The surface our binder covers is largely hydrophobic. It runs across strands, loops and helices of the target, a PH domain-containing protein from Enterobacteriaceae, and has charged side chains around its rim. The binder, a minibinder of 80 residues, meets it with its second and third helices.

Here is the target: MTAINIPELYGRDFLVNFDTVKYIQVSDNEDCGDLIITFTDESRLVISVGLDRDEALGWLESIYRVLAPAAFTSKNKLWR

And here is the starting binder: HLSDEEVERLIQEERDAIVREGREMKRNGVSDKYLALFFLFQFVYAVRRAAPRLSPRQLRSFKRELGELLLRDMERVAAQ

Computed backbone of the complex, before any changes:
């Protein structure tokens, strides 16, 4: 189990258990750069990672490339 | 608020710190799932730390520029 705690930087304790991340989605809102993280208990966290939906998609695609590099590389054209 | 030169310096400082830690995690055998989530959350936290010191325009530039760099850095570190 890996968790990130950054209490000194934000004035509050915030701990994320990466083992409980179920899936990550891009927000439907075209004008914001948000990702929606759903945890195994069905709770959700909305995080701003960019200025618009294209920037949020960029993050999701890069994460996918990291997690499945061989599959993404061989199927890049098929997925677009 | 910071000057534009100070903002660019902060972007590079945050980038370098995150990449250094990500490389260490990769060397120590941390999974690519945890590495991707680390980069994602470190970006979110870097934005939160910087936001009180930035004008709205500077915050937009900070998000866009740091985000673009970290996406490329994440993929490079994971591929090593």
């Amino acid at each position: 189990m890996t968790a990130i705690n950054i209490p000194e930087l934000y004035g509050r304790d915030f701990l994320v258990n990466f083992d409980t991340v179920k899936y990550i989605q891009v927000s439907d809102n075209e004008d914001c750069g948000d990702l929606i993280i759903t945890f195994t208990d069905e709770s959700r966290l909305v995080i701003s990672v960019g200025l618009d939906r294209d920037e949020a998609l960029g993050w999701l695609e890069s994460i996918y490339r990291v997690l499945a590099p061989a599959a993404f590389t061989s199927k890049n054209k098929l997925w677009r | 608020h910071l000057s534009d030169e100070e903002v660019e310096r902060l972007i590079q400082e945050e980038r370098d710190a995150i990449v250094r830690e990500g490389r260490e995690m990769k060397r120590n055998g941390v999974s690519d799932k945890y590495l991707a989530l680390f980069f994602l959350f470190q970006f979110v936290y870097a934005v939160r730390r910087a936001a009180p010191r930035l004008s709205p325009r500077q915050l937009r530039s900070f998000k866009r520029e740091l985000g673009e760099l970290l996406l490329r850095d994440m993929e490079r570190v994971a591929a090593q």

Nothing here is measured: every structure and every outcome is a computed prediction. Each design adds mutations to the best binder so far, which we call the template, and is compared with it.

## Design 1: D32Y and F39R

We begin with D32Y and F39R, and the prediction is a large loss of affinity. On the binder's second helix, D32 rests against target V66 and F39 grazes target W59. The variant has no reliable pose, so we cannot read its contacts. A charge beside a hydrophobic interface could be costly, but so could the bulky tyrosine. We keep the starting template.

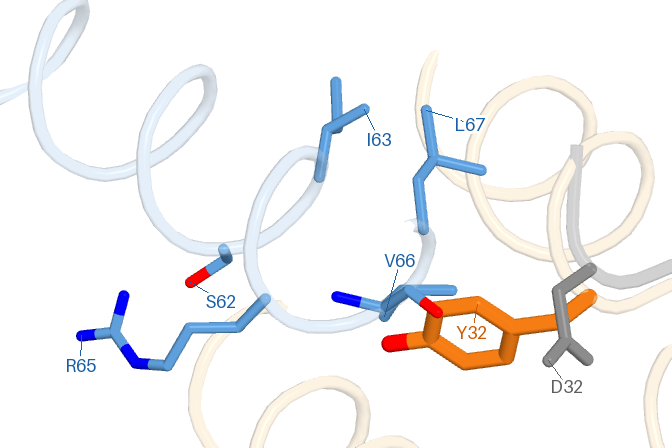
D32Y on the template's pose near target S62, I63 and V66, with the old side chain gray, the new one orange and target residues blue. In every panel, a dashed line is a polar contact in that particular model; some don't hold up in repeat predictions, and the text doesn't count them.

## Design 2: V44M

After V44M, predicted binding remains comparable. The longer methionine lies against target I47, as the valine does. Elsewhere, binder L37 picks up target V21, while binder K63 and R64 let go of target L51, and binder M74 of target W59. The extra length seems to be tolerated without reward, and the template stands.

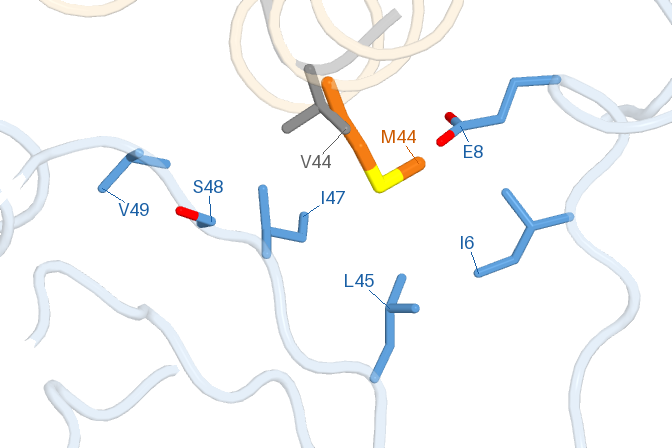
V44M among target I6, L45, I47 and V49.

## Design 3: L37P and R49G

Think of L37P with R49G as a major downgrade to predicted binding. In the template, binder L37 touches target F18 and binder R49 touches target L9. No dependable complex emerges for the variant. Proline and glycine both tend to destabilize helices, so the second helix itself may suffer. Neither mutation is kept.

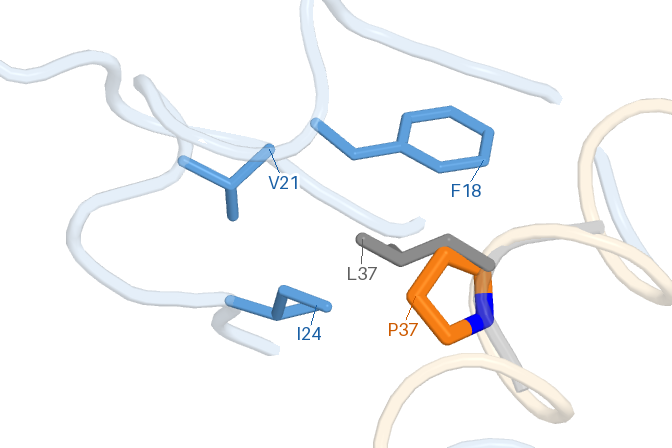
L37P on the template's pose, beside target F18, V21 and I24.

## Design 4: R48Q

Taken alone, the R48Q variant may well bind more tightly than the template, the prediction says. The arginine, on the second helix, only brushes target Y10, and the glutamine only brushes target R12. Binder L37 gains target V21, and binder Y34 loses target T2. These contacts explain little, though removing a positive charge near R12 may ease repulsion. R48Q enters the template.

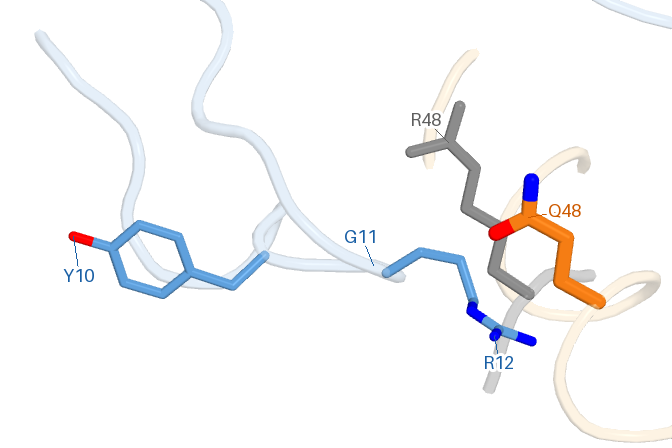
R48Q next to target Y10, G11 and R12.

## Design 5: F41S and F43L

If the binder acquires F41S and F43L, we expect a far less stable complex. Binder F41 nestles among target L9, V16, F18, I37 and L45, while binder F43 covers target V49 and W59. The variant finds no convincing pose. Serine would leave that first hydrophobic pocket mostly empty, although the leucine may contribute too. We drop both.

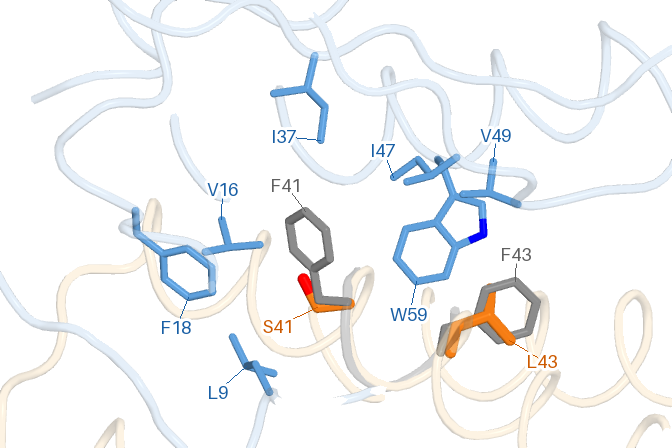
F41S and F43L on the template's pose, with target V16, F18, I37, V49 and W59.

## Design 6: L37Q and R60Q

L37Q and R60Q, placed in the template, shift predicted binding sharply for the worse. Binder L37 now contacts target F18, V21 and W79, and R60, on the binder's third helix, leans on target L51. The new contacts are unknown because the pose is uncertain. A polar amide seems a poor match for the greasy neighbors of position 37, but we cannot separate the two mutations. Both are left behind.

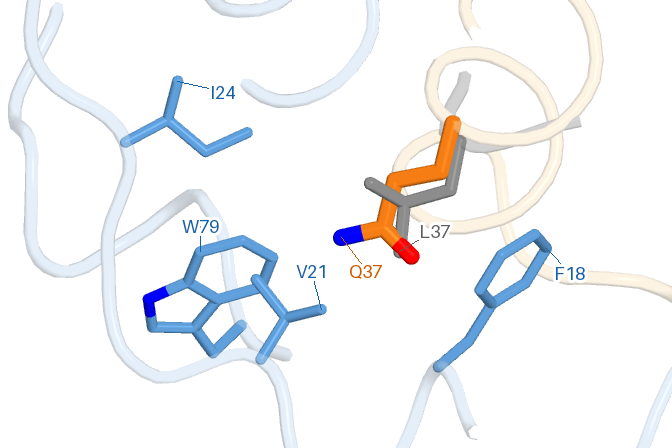
L37Q on the template's pose, near target F18, V21, I24 and W79.

## Design 7: A78W

For A78W, the predicted outcome is a loss of affinity. Near the end of the third helix, the tryptophan reaches only target V66, which alanine already touches. Binder K33 gains a hydrogen bond to the backbone of target V21, but binder D32 loses V66, and binder L71 and M74 lose target S62. Perhaps the large ring nudges the helix out of place. Alanine stays.

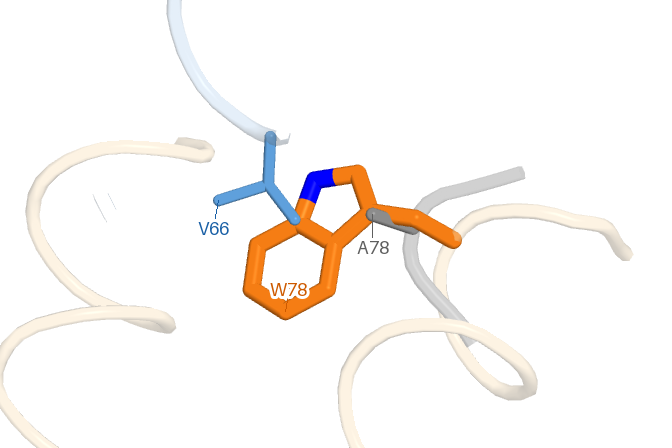
A78W beside target V66.

## Design 8: L40F

After L40F, modelled binding deteriorates badly. Binder L40 sits in the middle of the interface, against target L35, I47 and W59, and with phenylalanine there is no trustworthy pose. Both side chains are hydrophobic, so the likely issue is shape: a broad, rigid ring may not fit where a branched leucine does. We retain the leucine.

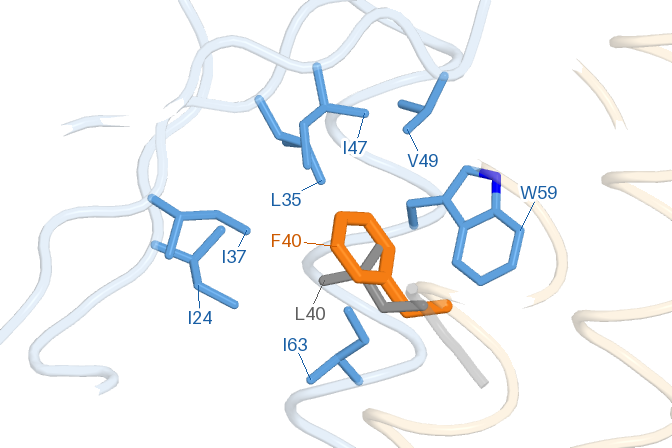
L40F amid target L35, I47, W59 and I63.

## Design 9: L37I and Y45F

L37I with Y45F counts as a downgrade to predicted binding. The isoleucine holds on to target F18 and V21 but not W79. At binder position 45, removing the hydroxyl comes with a switch from target L9 to Y10, and binder E75 stops packing against target R65. Either conservative swap might disturb the fit, and the template takes neither.

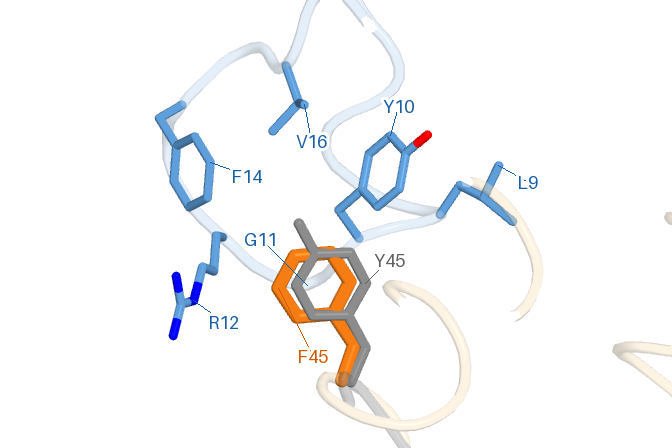
Y45F with target L9, Y10, F14 and V16.

## Design 10: E75W

On its own, E75W is expected to bind less tightly than the template. The glutamate, on the third helix, makes a hydrogen bond to target S62 and a salt bridge with target R65. Tryptophan merely lies against R65, and binder K33 also loses target W79. This part of the rim apparently values a complementary charge over bulk, so E75 remains.

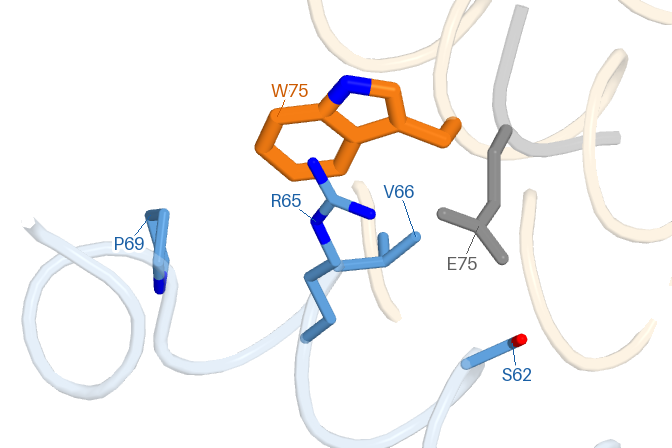
E75W facing target S62, R65 and V66.

## Design 11: K33I and F41L

Give the binder K33I and F41L, and the modelled complex becomes much less stable. Binder position 33 trades target W79 for L67. Leucine at 41 keeps target F18 and finds I6, but gives up L9, V16, I37 and L45. Binder Y34 regains target T2, while binder L37 loses target V21. An underfilled pocket is a plausible cause, though K33I may share the blame. We discard the pair.

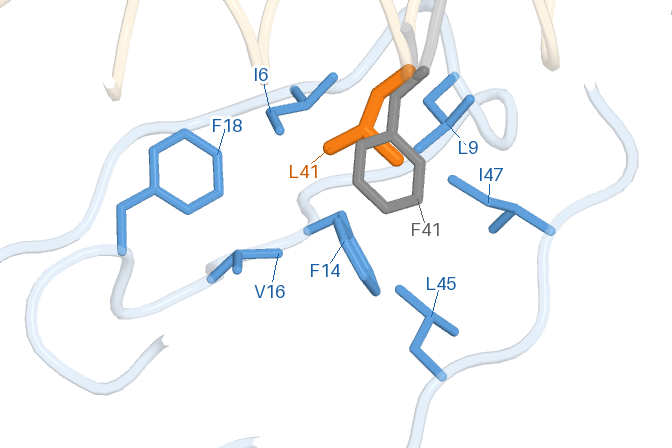
F41L among target I6, V16, F18 and L45.

## Design 12: F41K

Put into the template, F41K moves predicted binding strongly in the unfavorable direction. The phenylalanine's contacts with target V16, F18 and their neighbors give way to a complex that cannot be placed with confidence. This time the position is tested alone. Lysine would presumably lose the ring's packing and bury a charge without a partner. F41 stays.

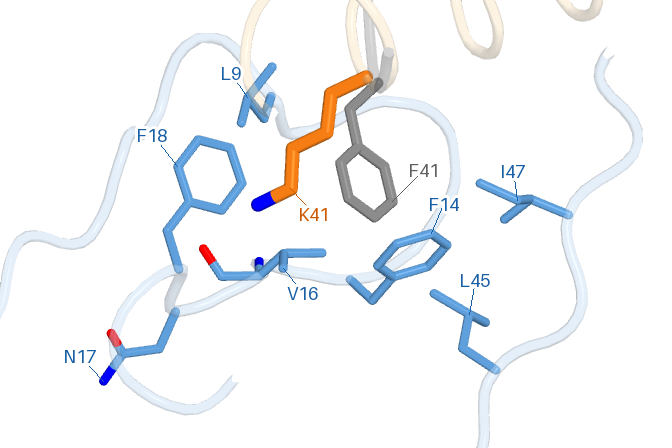
F41K on the template's pose, surrounded by target L9, V16, F18 and L45.

## Design 13: F39W and M74E

With F39W and M74E, the forecast is a steep loss of affinity. Binder F39 only skims target W59, whereas binder M74 spreads over target W59, S62, I63 and V66. No credible pose results. A carboxylate on that mostly nonpolar helix face should be expensive, but the larger ring at 39 could also interfere. The template is unchanged.

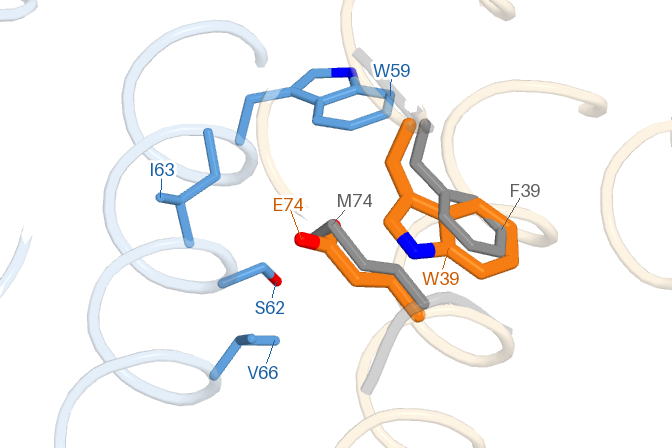
M74E and F39W on the template's pose, with target W59, S62, I63 and V66.

## Design 14: L71Q

Following L71Q, predicted binding improves. Like the leucine, the glutamine on the third helix lies against target W59 and S62, and a backbone hydrogen bond to S62 now appears. Glutamine can pack with its methylene groups while offering a polar tip, which may suit a spot bordering both a ring and a hydroxyl. L71Q joins R48Q in the template.

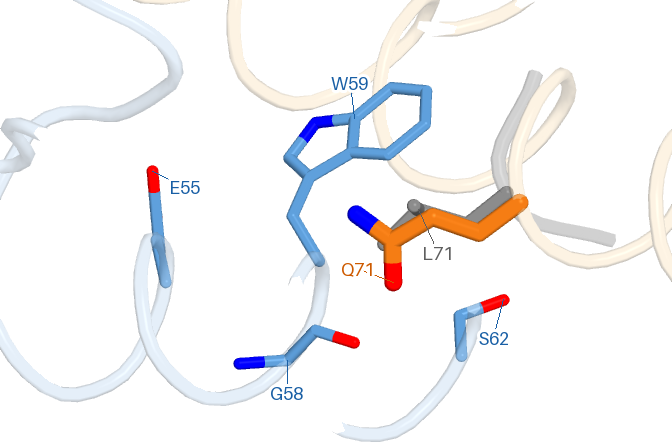
L71Q beside target G58, W59 and S62.

## Design 15: R60Y

Think of R60Y as a severe downgrade in computed binding. Binder R60 rests on the target's loop residue L51, and the tyrosine variant has no well-defined pose. That modest contact does not explain so large an effect. The arginine's flexibility or its charge may matter, with target E55 nearby. We keep it.

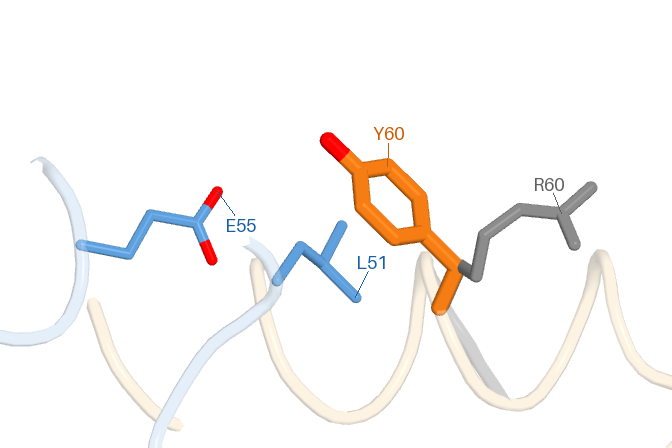
R60Y on the template's pose, near target L51 and E55.

## Design 16: F43H and K63L

Taken together, F43H and K63L may well tighten binding, according to the prediction. Histidine preserves the phenylalanine's packing against target V49 and W59 and adds a hydrogen bond to W59. Leucine gives up the lysine's hydrogen bond to target S48 and settles against target I4, V49 and G50. Binder R64 also picks up target L51. Both swaps make chemical sense, but neither can claim the gain alone. The template takes both.

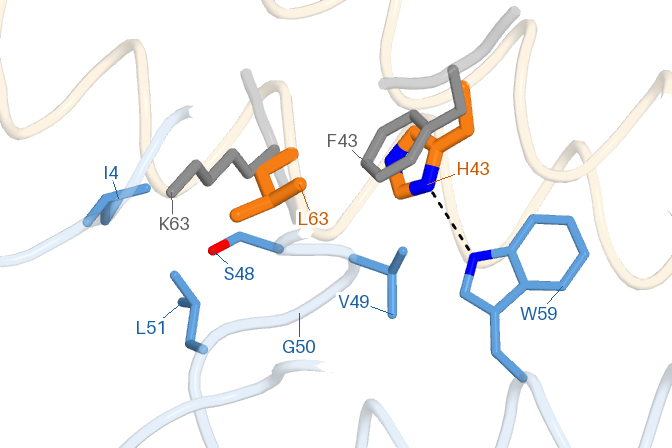
K63L and F43H with target I4, S48, V49, G50 and W59.

## Design 17: D32L and L37M

Should the binder acquire D32L and L37M, the complex is predicted to be about as stable as before. Leucine touches target V66, as the aspartate does. Methionine keeps target F18 and V21 and extends to I24 and I63, while binder K33 gains hydrogen bonds to the backbone of target D19 and V21. Added contacts need not mean a better design, and we adopt neither mutation.

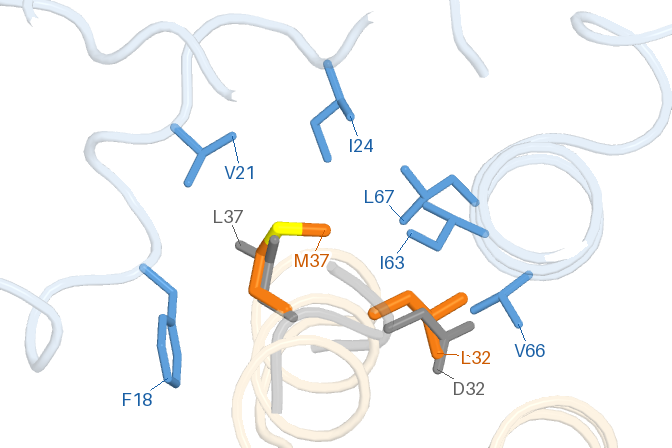
L37M and D32L among target F18, V21, I24, I63 and V66.

## Design 18: E65T

E65T, placed in the template, leaves predicted binding about where it was. Neither glutamate nor threonine at this position on the third helix makes a lasting contact with the target, which probably explains the indifference. The template keeps its glutamate.

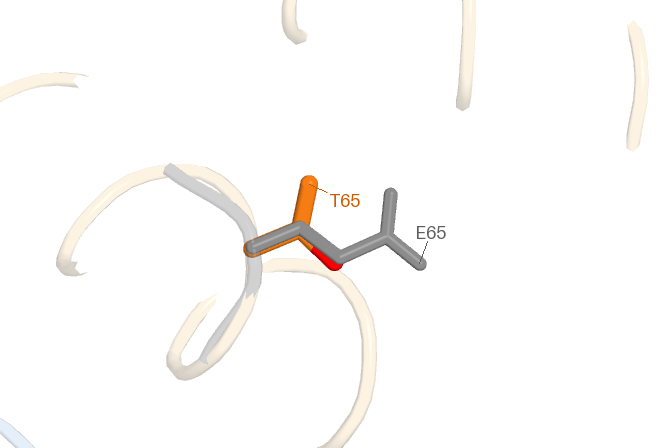
E65T, with no target residue close enough to be drawn.

## What this target wants

The best binder overall is design 16, which carries F43H, R48Q, K63L and L71Q. It has a confidently modelled interface and is predicted to bind far better than the start.

Here is its sequence: HLSDEEVERLIQEERDAIVREGREMKRNGVSDKYLALFFLFQHVYAVQRAAPRLSPRQLRSFLRELGELLQRDMERVAAQ

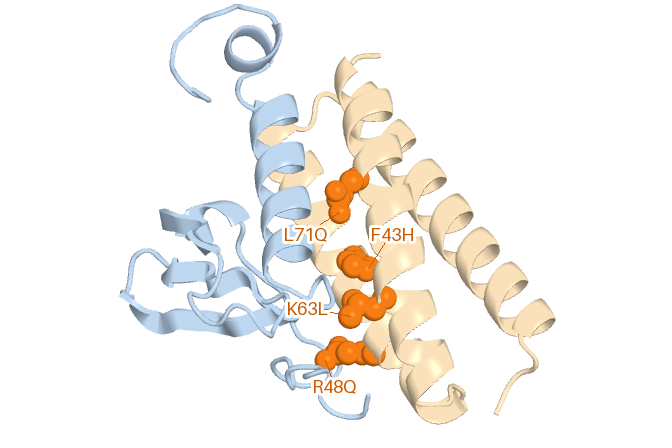
The final complex, with the target pale blue, the binder pale orange and side chains that differ from the start as orange spheres.

The predictions favor a closely fitted hydrophobic center. On the binder, that means phenylalanine at 41 for the pocket around target V16 and F18, and leucine at 40 against target L35, I47 and W59. Nonpolar side chains at binder positions 37, 44 and 74 complete the patch, with methionine tolerated at 44 and, alongside D32L, at 37.

Around that center, they favor matched chemistry. Binder H43 and Q71 combine packing with hydrogen bonds at target W59 and S62, and binder E75 pairs with target R65. Binder L63, supported only in combination with H43, covers the loops at target I4 and V49. Glutamine is preferred to arginine at binder position 48, and arginine to tyrosine at 60.

What they disfavor is a charge at binder position 41, a large ring at 40, 60, 75 or 78 and, on the weaker evidence of paired mutations, a smaller side chain at 41, a charge at 74 or helix breakers in the second helix.